# Mutating a minibinder against a DUF2508 protein

The target is a DUF2508 domain-containing protein from Bacillota.

Target sequence: MVSGLMENEREKNHSAEMSLPESIEQARREWQDAQDYYNTVTDKDLIDHAAYMIQAAEKKYIYLMKRARAEGIVNSKYTTSEH

Starting binder sequence: QESEEERFERYLRRREKFKIRRIYADELLELYRQILNTPNPADRAKLKKEFDEILEPFIEVLKED

Predicted structure:
């Protein structure tokens, strides 16, 4: 299992055009990976690092969900009467 | 500073906290997907309300960290 495959020129181009739904899916996956690592780690220095990574992933995820709400996809009660 | 026992208790408390946050995250994502796929305005409004009701407590949980 190779989860360290981080270099891919197509992913760089894709992230420049990444949609909000795709960004949310990526943030959730990063969060899940950090949480899985936290559940298996026993080294005291790694435990705090893994917790920090989870917190960063949580903040990114919530930011993206706040964007979804602000863009009206979730809370667009008044946008349907635009025209 | 911290005994081994205190560190393990903190680890377990954090683990439970992160687990609960993941439940909120999964519910939010499911509602987001349903909203995107729901053209009926009344049904979408109900889903948006549910989304808000989950997002607000989630935000509060993160502030306590």
């Amino acid at each position: 299992m190779v989860s360290g495959l981080m270099e891919n020129e197509r992913e760089k181009n894709h992230s420049a055009e990444m949609s909000l739904p795709e960004s949310i899916e990526q943030a959730r996956r990063e969060w899940q990976d950090a949480q899985d690592y936290y559940n298996t780690v026993t080294d005291k220095d790694l435990i705090d690092h893994a917790a920090y990574m989870i917190q960063a992933a949580e903040k990114k995820y919530i930011y993206l969900m706040k964007r979804a709400r602000a863009e009206g996809i979730v809370n667009s009660k008044y946008t349907t009467s635009e025209h | 500073q911290e005994s081994e026992e205190e560190r393990f208790e903190r680890y377990l408390r954090r683990r439970e906290k992160f687990k609960i946050r993941r439940i909120y995250a999964d519910e939010l994502l499911e509602l987001y997907r349903q909203i995107l796929n729901t053209p009926n305005p009344a049904d979408r409004a109900k889903l948006k309300k549910e989304f808000d009701e989950i997002l607000e407590p989630f935000i509060e949980v993160l502030k306590e960290d």

All structures and binding effects described here were computed, not measured.

## 1. Y32A+E56K

The starting binder served as the first template. Its Y32, in helix 1, lay against target P21, I24 and A68, while E56, in helix 2, formed a salt bridge with target R69.

The mutant scored far below the template, and no reliable complex was predicted. Losing the ring probably emptied a hydrophobic patch, and lysine could repel target R69, but the two effects could not be separated.

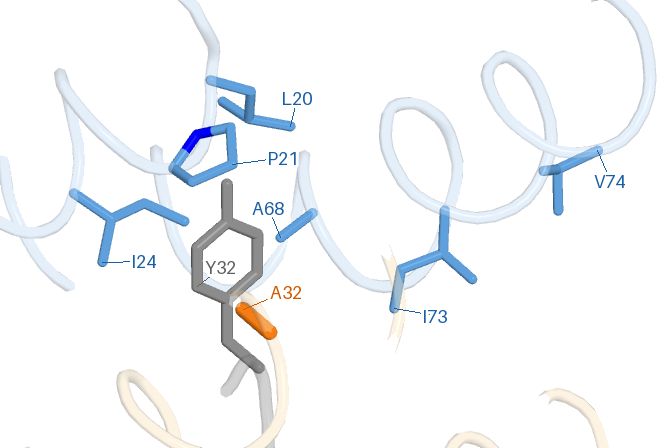
Binder Y32A near target P21, I24 and A68, with the old side chain gray, the new one orange and target residues blue. In every panel, a dashed line is a polar contact in that particular model; the text follows the consensus of the predictions, so the two can differ.

## 2. K19R+K48S

Binder K19, in helix 1, only grazed target Q35. K48, in helix 2, hydrogen-bonded to target S76 and the backbone of G72.

Binding was predicted to strengthen, and this mutant became the template. R19 made no lasting contact, whereas S48 nestled against target V74, N75 and S76 and hydrogen-bonded to the N75 backbone. Binder A45 also reached target Y78. The short serine may have let this stretch of the target approach more closely, though neither mutation was tested alone.

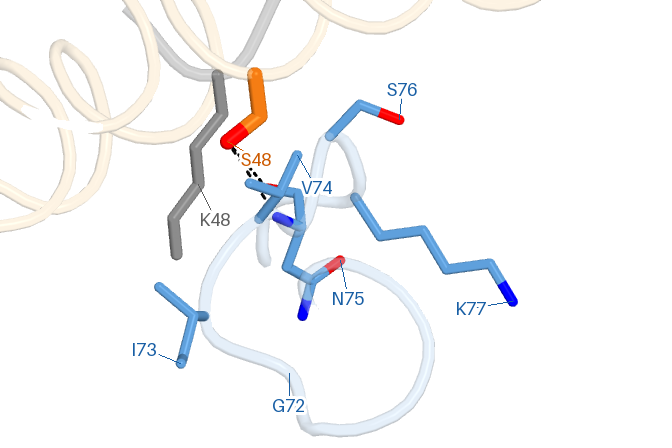
Binder K48S beside target residues G72 to K77.

## 3. A25R+F51D

Binder A25, in helix 1, touched target W31 and Y61, with a backbone hydrogen bond to Y61. F51, in helix 2, rested on target M65 and V74.

This pair scored far below the template and left the binding pose uncertain. Arginine may have crowded the target's aromatic rings, and aspartate would put a charge against a nonpolar surface. Either could have been enough.

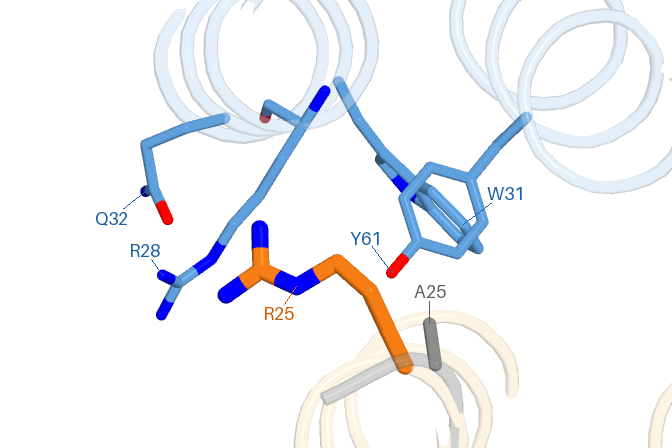
Binder A25R, laid onto the template's pose, near target R28, W31 and Y61.

## 4. F18W+E56K

In helix 1, binder F18 filled a site made of target Y38, A51, I54 and Q55. E56 was paired with target R69.

The prediction was for much weaker binding. W18 kept most of its neighbors and hydrogen-bonded to target E58 but lost Q55, while K56 had no stable partner. E56K had now appeared in two large losses, which cast suspicion on the charge reversal without clearing the bulkier ring.

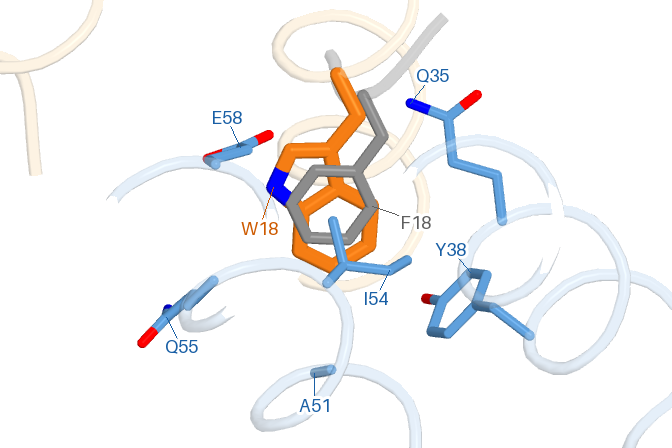
Binder F18W among target Y38, A51, I54, Q55 and E58.

## 5. Y11F+Y32Q

Binder Y11, in helix 1, contacted target Y38 and I47 and shared hydrogen bonds with Y38. Y32 covered target P21, I24 and A68.

The mutant fell far below the template, with no dependable pose. Phenylalanine removed a hydroxyl, while glutamine replaced a broad ring with a flexible polar chain. Together with mutant 1, this suggested that the target patch needed a large hydrophobic partner.

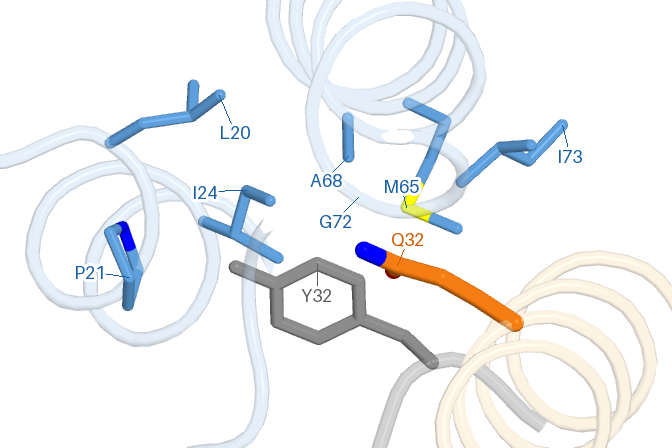
Binder Y32Q near target P21, I24, M65 and A68.

## 6. A25G

The methyl group of binder A25 sat by target W31 and Y61, and its backbone hydrogen-bonded to Y61.

Removing that methyl was predicted to strengthen binding, so A25G joined the template. G25 kept only the hydrogen bond, and farther along, binder P41 met target Y78. Glycine usually destabilizes a helix, but here it may have allowed a closer fit against the target's rings.

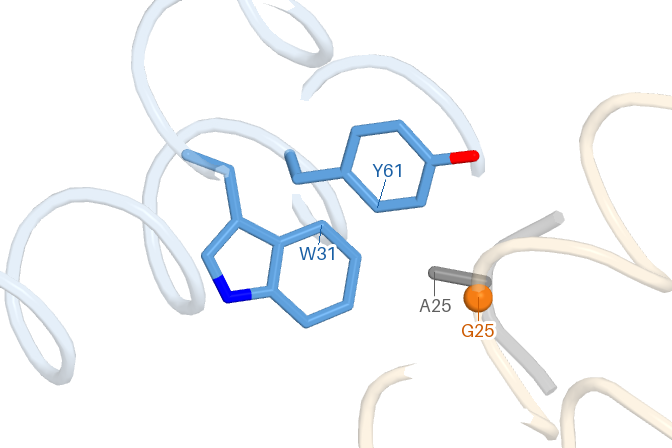
Binder A25G facing target W31 and Y61.

## 7. P41G

Binder P41, at the start of helix 2, leaned on target Y78.

The mutant scored level with the template and was not kept. G41 hardly reached target Y78, while binder R15 regained a contact with target Y38. The proline's peripheral contact apparently contributed little.

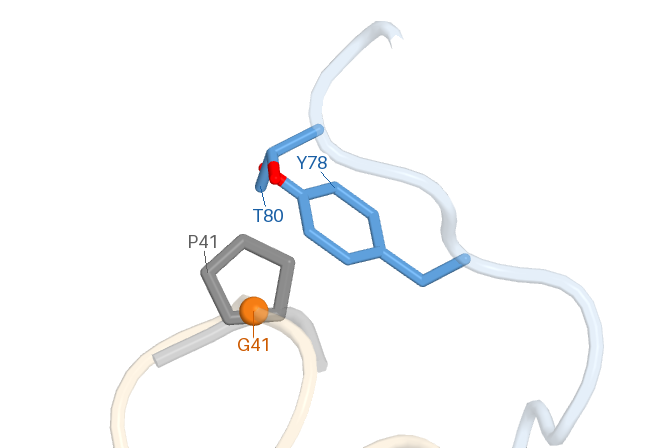
Binder P41G near target Y78 and T80.

## 8. R44K

From helix 2, binder R44 donated a hydrogen bond to the backbone of target I73.

Predicted binding was essentially unchanged, and the template stayed. The new lysine lost that bond and only brushed target N75, while binder E4 gained a salt bridge to target K44. The arginine's bond was probably dispensable or offset by such shifts.

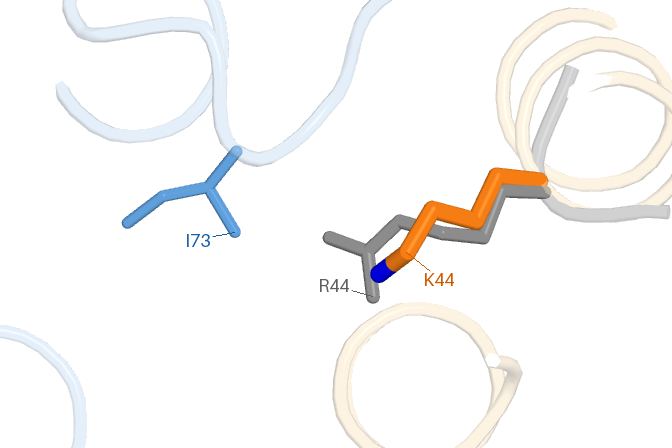
Binder R44K next to target I73.

## 9. F18L+L55Y

Binder F18 lay among target Y38, A51, I54 and Q55. L55, in helix 2, touched target I62 and R69.

Together the mutations were predicted to weaken binding greatly. L18 reached only target Y38 and I54, and Y55 kept R69 but lost I62. Leucine may have underfilled one site while tyrosine fitted the other poorly, so staying hydrophobic was evidently not enough.

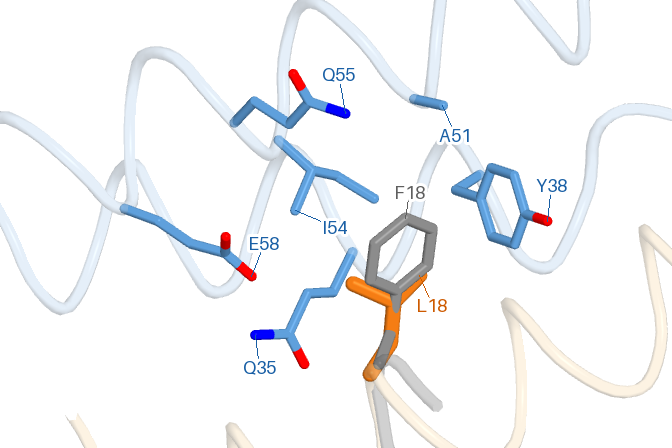
Binder F18L among target Y38, A51, I54 and Q55.

## 10. R22Q+L36W

Both positions were in binder helix 1. R22 hydrogen-bonded to target Q32 but sat near the like charge of target R28, and L36 touched only target P21.

This mutant scored above the template and replaced it. Q22 hydrogen-bonded to target R28 and Q35 and lay against W31. W36 spread from target P21 to I73, V74 and N75. Relief of charge repulsion and extra buried surface were both plausible causes.

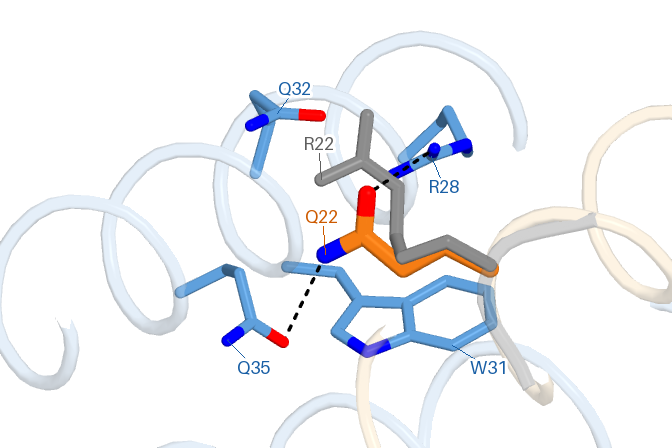
Binder R22Q near target R28, W31, Q32 and Q35.

## 11. F18M+W36L

Binder F18 still occupied its site at target Y38, A51, I54 and Q55, and W36 spanned target P21 and I73 to N75.

The changes were predicted to weaken binding. L36 fell back to target P21 alone, and M18 touched target Q35 but lost A51 and Q55. The salt bridge from binder R10 to target D48 also disappeared. Both aromatic rings probably covered their sites better than the aliphatic replacements.

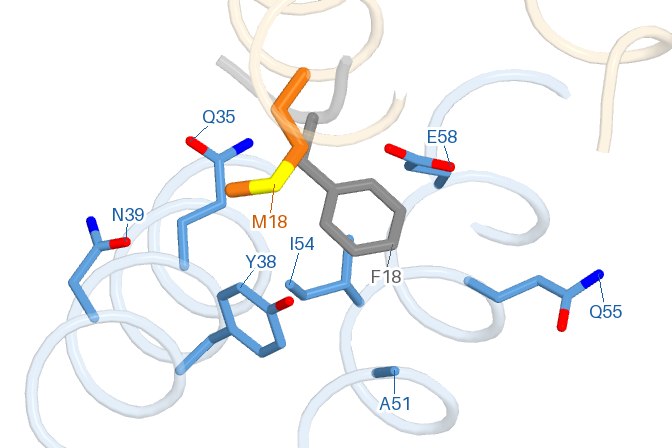
Binder F18M among target Q35, Y38, A51, I54 and Q55.

## 12. P39M

Binder P39, in the loop between the helices, rested against target Y78.

This single mutation scored far below the template, and the complex could no longer be placed with confidence. One lost contact hardly explains so large an effect. Proline restricts the backbone, so it may have held the turn that positions both helices.

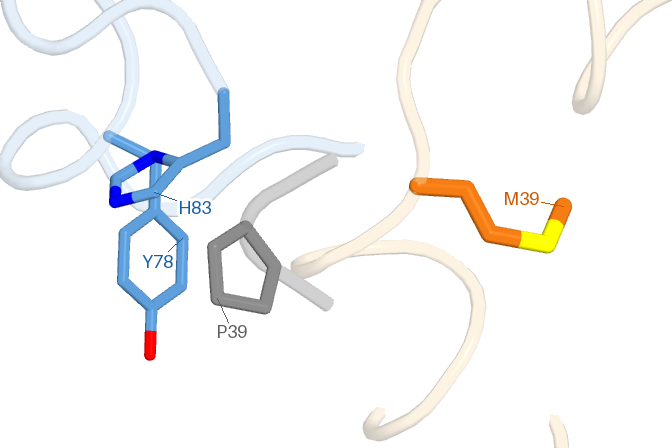
Binder P39M, laid onto the template's pose, near target Y78 and H83.

## 13. E4L+G25K

Binder E4, early in helix 1, formed a salt bridge with target K44. G25 hydrogen-bonded through its backbone to target Y61.

Much weaker binding was predicted. L4 found no consistent partner. K25 kept the backbone bond and pressed against target R28, W31 and Y61, but binder Q22 and D26 lost their polar links to R28. A long cation probably disrupted that network, in line with mutant 3, although E4L may share the blame.

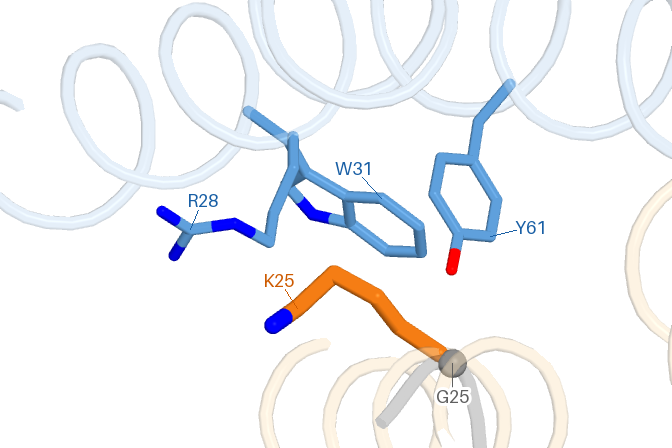
Binder G25K near target R28, W31 and Y61.

## 14. Y11L

Binder Y11 lay against target Y38 and I47 and was hydrogen-bonded to Y38.

The mutant scored about the same as the template and was not adopted. L11 retained only target I47, while binder R14 gained a hydrogen bond to target Y38, perhaps compensating. This tolerance pointed to Y32Q as the likelier culprit in mutant 5.

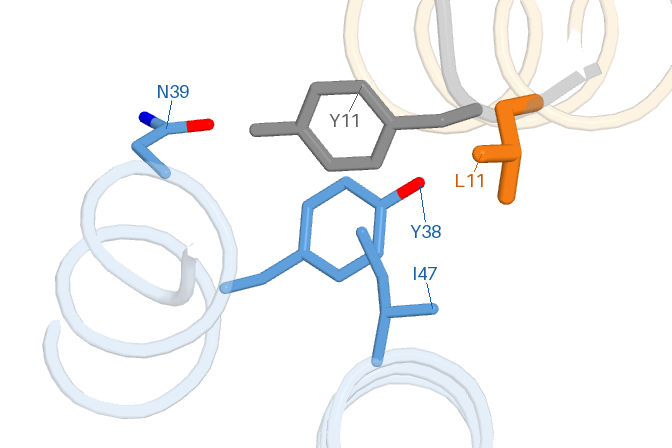
Binder Y11L near target Y38, N39 and I47.

## 15. R14G

Binder R14, in helix 1, formed a salt bridge with target D48.

On its own, R14G was predicted to weaken binding. G14 made only glancing contact with target Y38, and distant contacts with target M65 and V74 were lost too. The charge pair probably mattered, though glycine may also have loosened the helix.

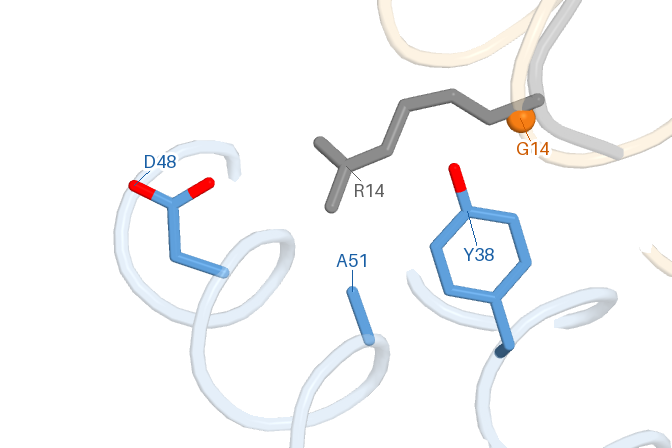
Binder R14G near target Y38, D48 and A51.

## 16. F18N+F58W

Binder F18 contacted target Y38, A51, I54 and Q55, while F58, in helix 2, sat against target W31 and I62.

The pair scored far below the template. N18 hydrogen-bonded to target Q35 and kept I54 but gave up the rest of its site, and W58 added target Y61. A small polar residue was probably a poor substitute for the phenyl ring, though the tryptophan's bulk could also have hurt.

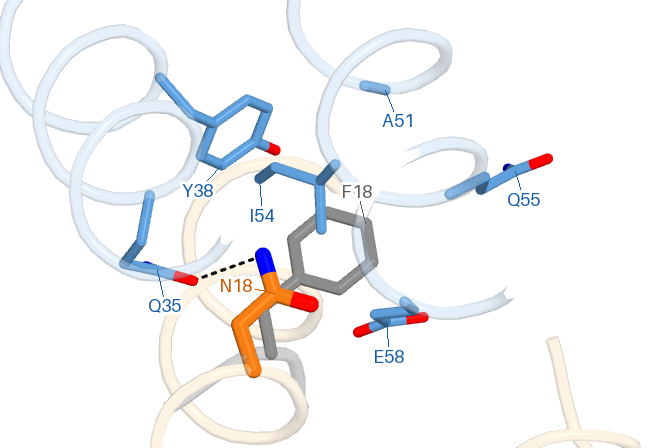
Binder F18N among target Q35, Y38, A51, I54 and Q55.

## 17. Q22I+Y32F

Binder Q22 hydrogen-bonded to target R28 and Q35 and touched W31. Y32 covered target P21, I24, M65, A68 and I73.

Predicted binding barely moved, and the template was retained. F32 kept all the tyrosine's neighbors, and I22 lay against target R28, W31 and Q35 without hydrogen bonds. Unless opposing effects cancelled, the ring mattered more than the hydroxyl at binder position 32, and position 22 could do without a polar side chain.

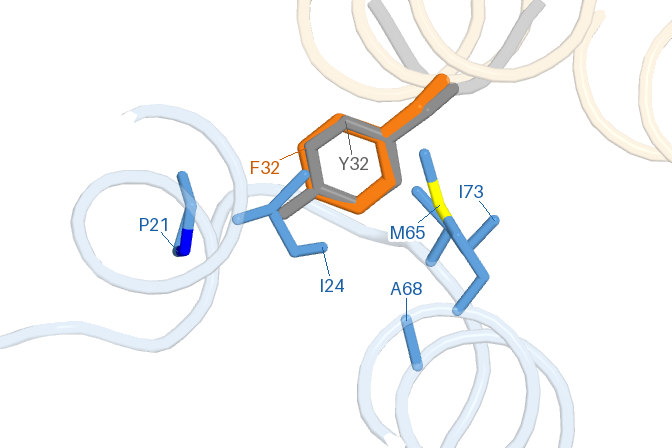
Binder Y32F against target P21, I24, M65, A68 and I73.

## The final design

Mutant 10 was the best overall, carrying K19R+R22Q+A25G+L36W+K48S. It scored far above the starting binder, with a confidently predicted interface.

Final binder sequence: QESEEERFERYLRRREKFRIRQIYGDELLELYRQIWNTPNPADRAKLSKEFDEILEPFIEVLKED

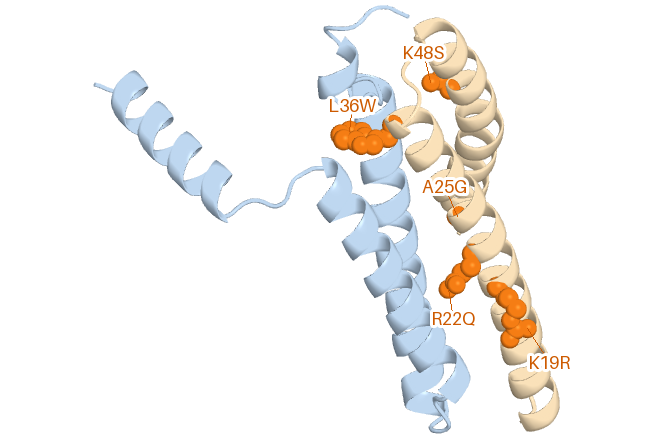
The final complex, with the target pale blue, the binder pale orange and side chains that differ from the start shown as orange spheres.

## What the target wants

The predictions favored aromatic rings on the target's nonpolar patches: binder F18 at target Y38, A51 and I54, tyrosine or phenylalanine at binder 32 over target P21, I24 and A68, and binder W36 reaching target I73 to N75. Helix 2 added F51, L55 and F58 along target M65, I62 and W31. Every mutant that replaced F18 scored lower, but each carried a second mutation, as did all tests of these hydrophobic positions.

Single mutations supported glycine at binder 25 opposite target W31 and Y61, proline at binder 39 in the loop, and arginine at binder 14 opposite target D48. Paired mutations suggested a neutral residue at binder 22 and a small polar one at binder 48. Binder positions 11, 41 and 44 tolerated the substitutions tested singly.

The predictions argued against positive charges near target R28 or R69, long side chains at binder 25, small or polar replacements for the aromatic anchors, and loss of the loop proline.